Tuning an antibody Fv against a DUF2158 protein

The starting design was an antibody Fv modelled against a DUF2158 domain-containing protein from Bradyrhizobium. Its heavy chain lay against the target's strands and the start of its acidic tail, while its light chain covered a glycine-rich loop and a neighbouring hydrophobic patch.

Target: MELKAGDIVMLKSGGQPLTVADVKGDDVTCLWMGAEGDLFRETLPLAVLERLEEVDEDEDEDDDDEE

Starting design: VH: EVQLVESGGGLVQPGGSLRLSCAASGFTFSDFSMNWVRQAPGKGLEWVGEIIVFKKYRTTHYAESVKGRFTISRDDSKNSLYLQMNSLKTEDTAVYYCARDGRNWGALLSEADQEDPWGQGTTVTVSS VL: DIVMTQTPLSLSVTPGQPASISCKSSQSVVNLLGYTLLNWVLQKPGQSPQRLIYEVSNRLSGVPDRFSGSGSGTDFTLKISRVEAEDVGVYYCMQDLKGQTFGQGTKLEIK

Backbone model:
Amino acid sequence: MELKAGDIVMLKSGGQPLTVADVKGDDVTCLWMGAEGDLFRETLPLAVLERLEEVDEDEDEDDDDEE
Amino acid sequence: EVQLVESGGGLVQPGGSLRLSCAASGFTFSDFSMNWVRQAPGKGLEWVGEIIVFKKYRTTHYAESVKGRFTISRDDSKNSLYLQMNSLKTEDTAVYYCARDGRNWGALLSEADQEDPWGQGTTVTVSS
Amino acid sequence: DIVMTQTPLSLSVTPGQPASISCKSSQSVVNLLGYTLLNWVLQKPGQSPQRLIYEVSNRLSGVPDRFSGSGSGTDFTLKISRVEAEDVGVYYCMQDLKGQTFGQGTKLEIK
């Protein structure tokens, strides 16, 4: 698994989604917001993270460009 | 009014397949993670799996007992959650519930709802 | 995997008397924000499950205040100060830190 800044990840042990801020080897710096708006930051091992997949919101079922 | 309605249950032979649906209404479906939970006759509740939602991002997780056989999907344009069940076994016989996930992910844009609806359930019977 | 163990599995209570149900998790259920993701769920006879308590001690809307949750670490308790006939059903503790795991359930009956 290759991560980059801006990717969304979760701990394999559970919990909320985190944003990747930086990757240095197997050290992944992650960010998340607390319930009161505080910004939290922690460096986590790559091996304990799962990447979330981005889903495109709109895909045309009809191909109007080919009509 | 928030509602969840499961459908698609029925009788199927071992090794067969079945697809369950969960129709959601009364809330912004695309903002919420969802769970499937089942209950075998006379037994307790057993989590089947989840589809986690965070903005445009999705991930699925499954109980070990169903991993590789069951697939959770959703269609946000139809306000629908699905459970595709393949390679069914007699121990999969249960009432299947869909439930909205009420967890607080720590985001200011998505607060926990104090009402976490469950559907009425749909019955799956796997029998020879 | 996080295992939830409930005791007792069955409880018979005279109306108006208190009831107490214990739940133990095999490991911490605390998220990165410090919230303990321990829930109590009730299934009344012939009904779908309903959540009563989230984050150890917070009652959902419409849950009577005779229900109270408490606990710390891996040990949690649900108490009903005065059991009423409408309280019959099966009570489950449930963690939702990693997926969901339910306890075995505690069947509450009126005697």
């Amino acid at each position: 698994m290759e991560l980059k800044a801006g990717d969304i990840v979760m701990l394999k042990s559970g919990g909320q989604p985190l944003t990747v801020a930086d990757v240095k080897g197997d050290d992944v710096t992650c960010l998340w917001m607390g319930a009161e708006g505080d910004l939290f930051r922690e460096t986590l091992p790559l091996a304990v993270l799962e990447r979330l997949e981005e889903v495109d919101e709109d895909e045309d079922e009809d191909d109007d460009d080919e009509e | 009014e928030v509602q969840l309605v499961e459908s698609g249950g029925g009788l199927v032979q071992p090794g067969g397949s079945l697809r369950l649906s969960c129709a959601a209404s009364g809330f912004t479906f695309s903002d919420f993670s969802m769970n499937w939970v089942r209950q075998a006759p006379g037994k307790g509740l057993e989590w089947v799996g989840e589809i986690i939602v965070f903005k445009k991002y999705r991930t699925t997780h499954y109980a070990e007992s169903v991993k590789g056989r069951f697939t959770i999907s959703r269609d946000d344009s139809k306000n629908s959650l699905y459970l595709q069940m393949n390679s069914l076994k007699t121990e999969d016989t249960a009432v299947y519930y869909c439930a909205r996930d009420g967890r607080n992910w720590g985001a200011l844009l998505s607060e926990a709802d104090q009402e976490d609806p469950w559907g009425q359930g749909t019955t799956v019977t796997v029998s020879s | 995997d996080i295992v939830m163990t409930q005791t007792p599995l069955s409880l018979s209570v005279t109306p108006g008397q208190p009831a107490s149900i214990s739940c133990k998790s095999s490991q911490s259920v605390v998220n990165l924000l410090g919230y303990t993701l321990l829930n109590w769920v009730l299934q009344k006879p012939g009904q779908s499950p309903q959540r009563l308590i989230y984050e150890v001690s917070n009652r959902l809307s419409g849950v009577p205040d005779r229900f109270s949750g408490s606990g710390s670490g891996t040990d949690f308790t649900l108490k009903i100060s005065r059991v009423e006939a409408e309280d019959v059903g099966v009570y489950y503790c449930m963690q939702d830190l990693k997926g969901q795991t339910f306890g075995q359930g505690t069947k509450l009956e009126i005697k």

All structures and outcomes here are a structural model's predictions, plausible but unverified by measurement. Binder residues carry H: or L: for the heavy or light chain, target residues have no prefix, and numbering is sequential along each chain.

In CDR-H2, H:F54 and H:Y57 rested on I8, while H:K56 and H:R58 made backbone hydrogen bonds with V55 and E53. H:W105 of CDR-H3 lay across G15, Q16 and P17, and CDR-L3 met S13 through G15. CDR-L1 reached the patch around W32.

The first design combined H:G106Y/L:Y35F. The glycine, in CDR-H3, grazed M33, G34 and A35, and the tyrosine, in CDR-L1, rested on A35. The pair made no difference to predicted binding, so the start remained the incumbent, the best design so far. H:Y106 found no lasting contact, while L:F35 still met A35, suggesting that the hydroxyl was dispensable.

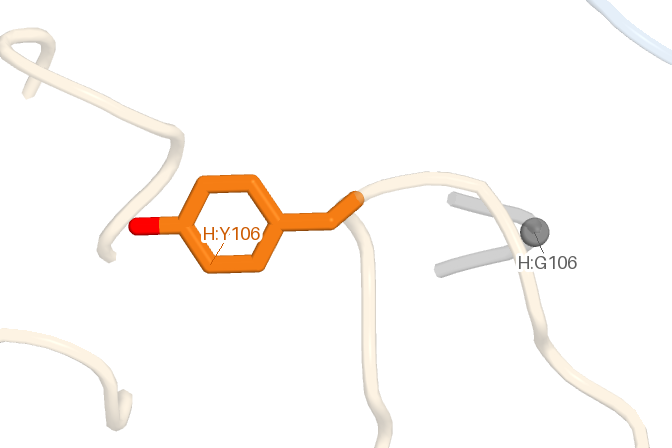
H:G106Y with the old binder laid onto the new pose, old side chain gray and new orange; target residues, otherwise blue, are too distant to be drawn. These views use one predicted model apiece and draw its polar contacts as dashes; a bond that most other predictions lack is treated as absent in the text.

Next came H:K56M/H:G106A, changing the same glycine and a lysine that leaned on E54. With these introduced, the modelled complex was about as tight, and the incumbent stayed. H:A106 made no steady contact. H:M56 touched E57 and kept the bond to V55, which, being between backbones, probably did not need a particular side chain.

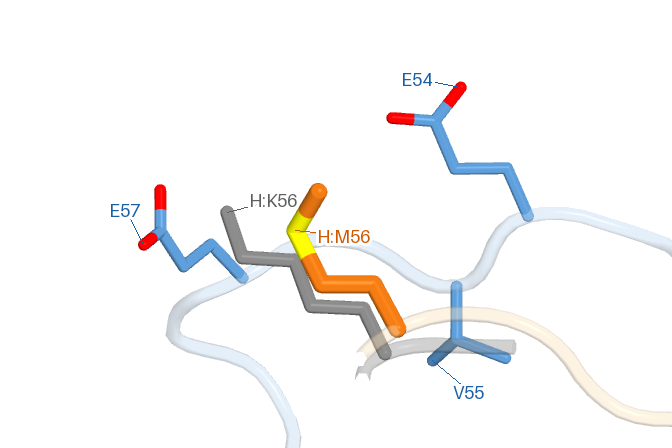
H:K56M with target residues E54, V55 and E57.

H:G106L alone replaced the glycine that brushed M33 through A35. Against the incumbent, the predicted outcome was a wash, and the change was dropped. Like tyrosine and alanine, leucine found no stable partner, so side chains here probably missed the target.

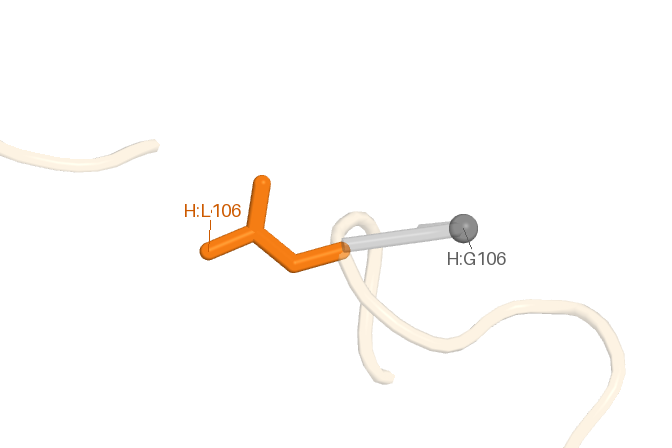
H:G106L with the old binder laid onto the new pose and no target residue in drawing range.

H:T59L/L:L32I changed a CDR-H2 threonine that hydrogen-bonded to E50 and touched L52, and a CDR-L1 leucine nestled against L11, L18 and W32. This seemed to leave computed affinity where it was, and was not kept. H:L59 touched E50 and L52 without the hydrogen bond, L:I32 retained only W32, and H:H61 stopped packing against E50. New contacts from L:L33 to Q16 and W32 may have compensated.

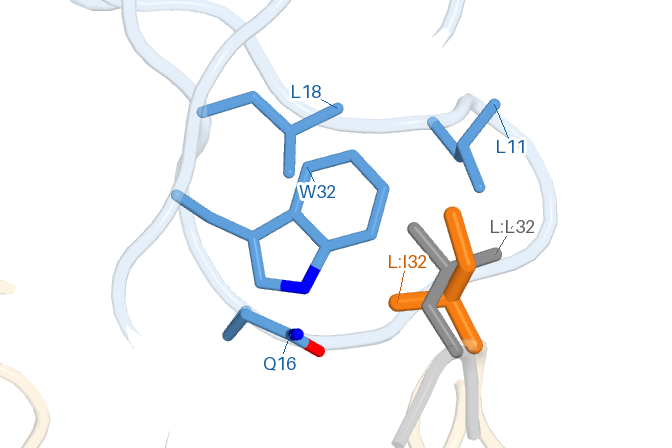
L:L32I with target residues L11, Q16, L18 and W32.

H:F54I/H:T59Y replaced the ring lying on I8 and P17, along with the threonine bonded to E50. The binder's engagement was predicted to be impaired, so the incumbent stood. The model could not place this design reliably, leaving no contacts to explain the loss or assign it to either change.

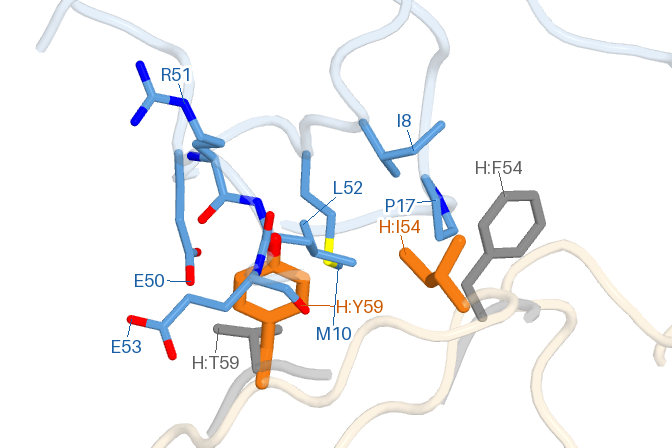
H:F54I/H:T59Y laid onto the earlier design's pose, near target residues including I8, P17, E50 and L52.

L:N31D put a negative charge on a CDR-L1 position that only skimmed Q16. Following this change, the Fv was predicted to bind more strongly, and it became the incumbent. The aspartate had no consistent target contact at this stage, so the contacts did not explain the gain.

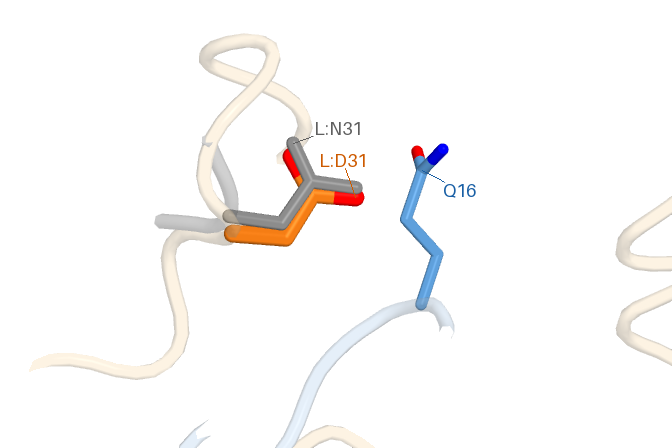
L:N31D with target residue Q16.

On that background, H:L108T/L:L37Y changed a CDR-H3 leucine that grazed A35 and a CDR-L1 leucine with no regular contact. The pair made the Fv bind better in the model, and both were carried forward. H:T108 made no steady contact, L:Y37 brushed G15 and Q16, and L:L32 lost L18. The longer tyrosine may have helped by reaching the loop, but neither change was tested alone.

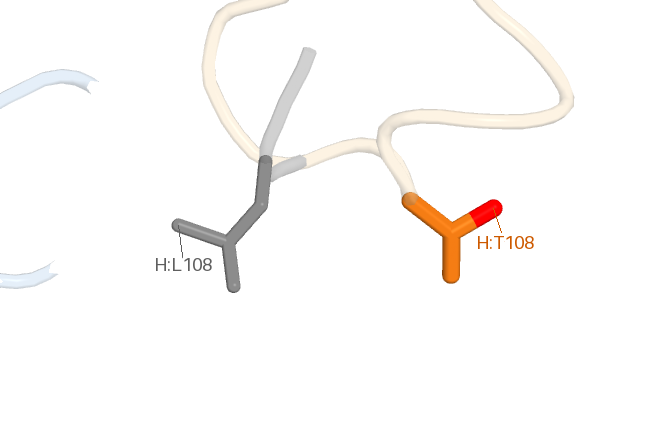
H:L108T with the old binder laid onto the new pose and no target residue near enough to draw.

L:L33A trimmed a CDR-L1 leucine that now sat against W32 and F40. When it was introduced, the predicted complex was far tighter, giving a new incumbent. The alanine settled on G34 and formed a backbone hydrogen bond with A35. Elsewhere, L:D31 bonded to the backbone of Q16, and H:I52 met M10. The smaller side chain probably let the loop come close enough for these hydrogen bonds to form.

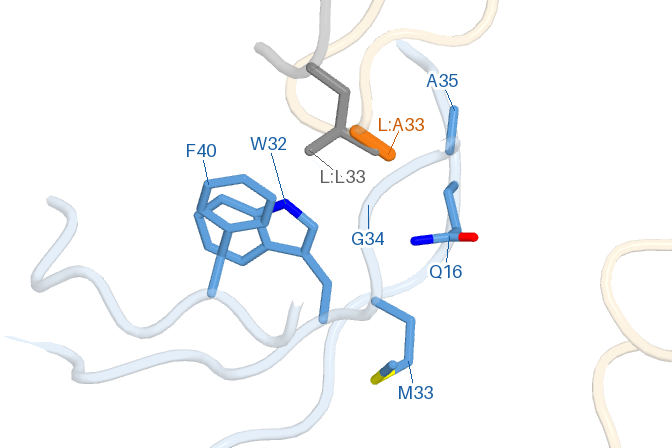
L:L33A with target residues including Q16, W32, G34, A35 and F40.

L:Y35T removed the ring resting on A35. Compared with the incumbent, predicted binding came out about even, and tyrosine stayed. The threonine had no lasting contact, while L:A33 picked up Q16. Together with the earlier phenylalanine, this suggested a tolerant position.

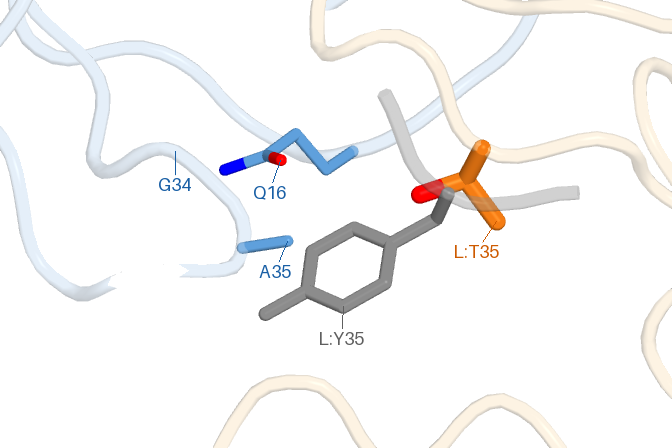
L:Y35T with target residues Q16, G34 and A35.

H:Y57M/H:W105T replaced two aromatics, the tyrosine on I8, L52 and E54 and the tryptophan on Q16 and P17. This appeared to leave computed affinity far lower, and was discarded. H:M57 kept all three partners, whereas H:T105 lost its hold. Removing a broad ring from a proline surface was a plausible cause, though the methionine could also have contributed.

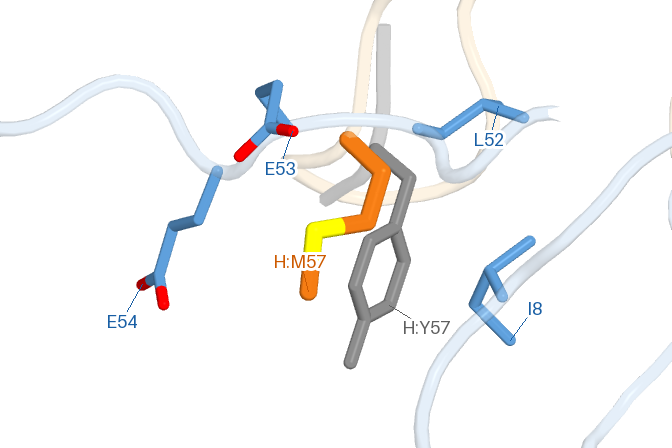
H:Y57M with target residues I8, L52, E53 and E54, the old binder laid onto the new pose.

L:L32T put a small polar residue in place of the leucine touching L11 and W32. Engagement was expected to be preserved, and the incumbent was unchanged. The threonine lost L11 but stayed on W32 and hydrogen-bonded to it through its own backbone, while L:A33 gained Q16. The new contacts may have offset the lost packing.

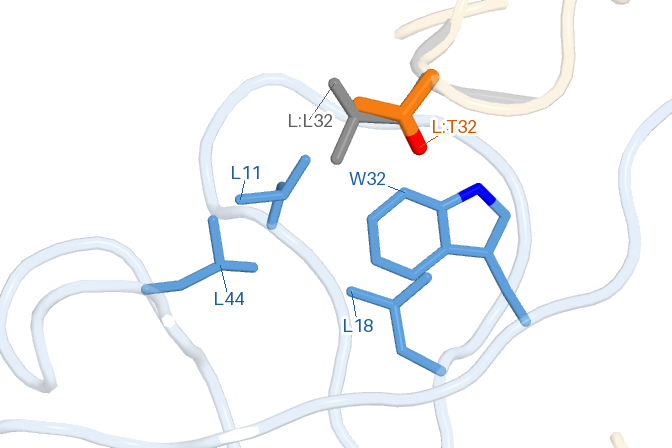
L:L32T with target residues L11, L18, W32 and L44.

H:Y57I/H:T59K changed the tyrosine spanning I8, L52 and E54 and the threonine against E50 and L52. Afterwards, the Fv was predicted to bind far more weakly, and neither change was kept. H:I57 held its neighbours and added E53, H:K59 formed a salt bridge with E50, and L:K98 bonded to the backbone of K12. However, H:R58 lost its backbone bond to E53. That pairing, or the aromatic ring, may have mattered more than the added contacts.

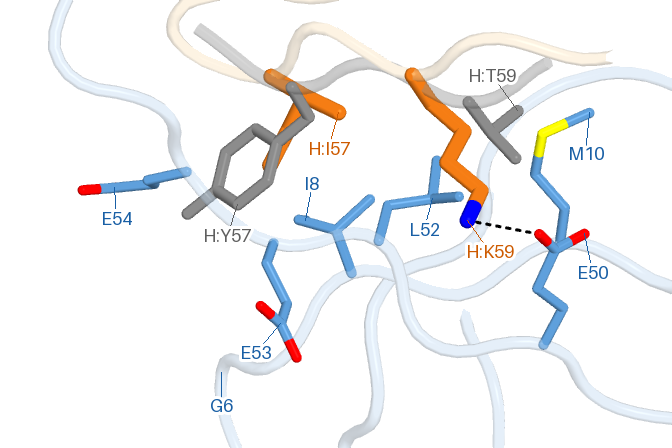
H:Y57I/H:T59K with target residues including I8, E50, L52, E53 and E54.

H:R58H/H:W105A altered the arginine that paired with E53 and touched V55, plus the tryptophan on Q16 and P17. The pair made predicted binding far worse, so the incumbent remained. H:H58 reproduced the arginine's contacts, but H:A105 had no steady partner and L:D31 lost its bond to Q16. H:H61 gained M10 and L:A33 gained F40. The missing tryptophan was again a suspect, although its removal was never isolated.

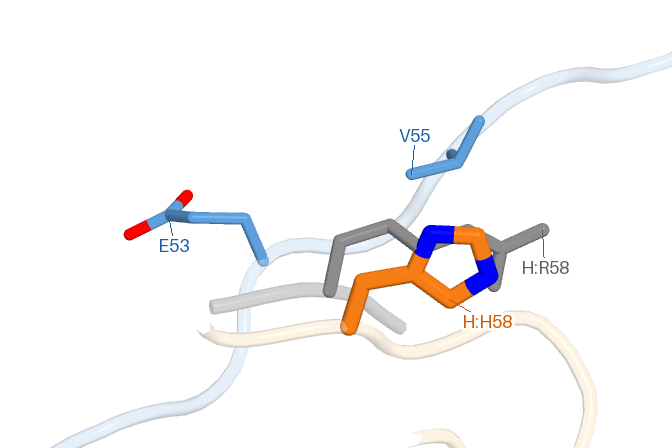
H:R58H with target residues E53 and V55.

H:Y57W/L:L32V enlarged the ring on I8, L52 and E54 and shortened the leucine on L11 and W32. With both introduced, the modelled complex was tighter, and this became the incumbent. Both positions kept their partners, the backbone of L:V32 hydrogen-bonded to W32, and L:A33 reached Q16. Valine thus made threonine's bond without giving up L11, while tryptophan offered a broader face. Either or both could have produced the gain.

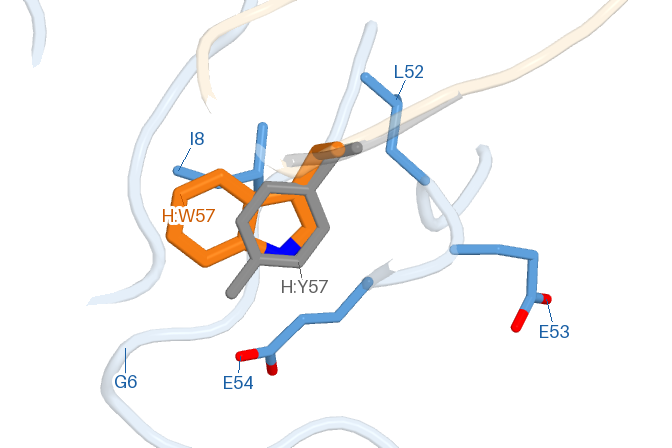
H:Y57W with target residues G6, I8, L52, E53 and E54.

H:W57Y/L:A33L restored two starting residues, replacing the tryptophan on I8, L52 and E54 and the alanine that touched Q16 and G34 and bonded to A35. Against the incumbent, the predicted outcome was a large loss, and it was rejected. H:Y57 kept those partners and added E53. L:L33 touched Q16 and W32 but lacked the A35 bond, L:D31 lost G15 and Q16, and H:T59 stopped packing against E50. Given the earlier result for L:L33A alone, leucine's bulk was probably the main cause.

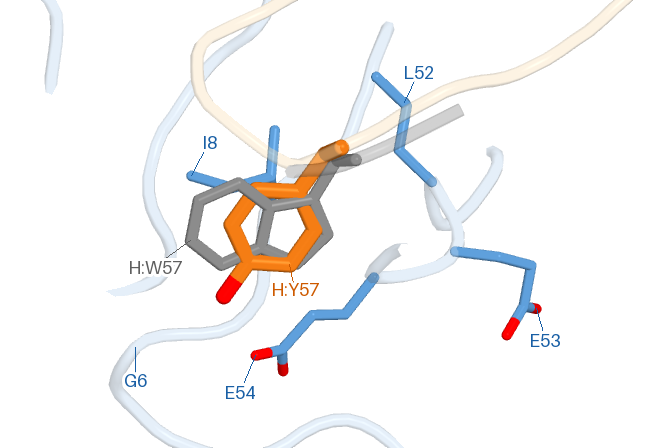
H:W57Y with target residues G6, I8, L52, E53 and E54.

The best design overall carried H:Y57W/H:L108T/L:N31D/L:L32V/L:L33A/L:L37Y. It had a confidently modelled interface and was predicted to bind far better than the start.

Final design: VH: EVQLVESGGGLVQPGGSLRLSCAASGFTFSDFSMNWVRQAPGKGLEWVGEIIVFKKWRTTHYAESVKGRFTISRDDSKNSLYLQMNSLKTEDTAVYYCARDGRNWGATLSEADQEDPWGQGTTVTVSS VL: DIVMTQTPLSLSVTPGQPASISCKSSQSVVDVAGYTYLNWVLQKPGQSPQRLIYEVSNRLSGVPDRFSGSGSGTDFTLKISRVEAEDVGVYYCMQDLKGQTFGQGTKLEIK

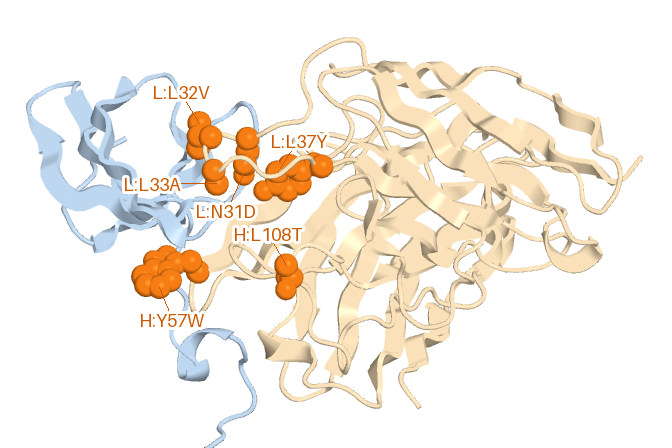
The final complex, with the target pale blue, the binder pale orange and side chains that differ from the start as orange spheres.

For this target, the predictions favored close backbone contact supported by aromatic packing. In CDR-L1, that meant above all a small residue at L:33, with alanine pairing with A35. Aspartate was favored at L:31, while valine at L:32 and tyrosine at L:37 arrived in successful pairs. L:V32 ended up on L11 and W32, and both L:D31 and L:Y37 bonded to the backbone of Q16.

On the heavy chain, where the evidence came from paired changes, the predictions favored aromatics at H:54 and H:57 over I8, tryptophan at H:105 over Q16 and P17, and intact backbone bonds from H:56 and H:58 to V55 and E53. Changes at H:106 and L:35 offered little. The designs predicted to fare worse stripped those heavy-chain rings, sometimes alongside tyrosine or lysine at H:59, or put bulk back at L:33.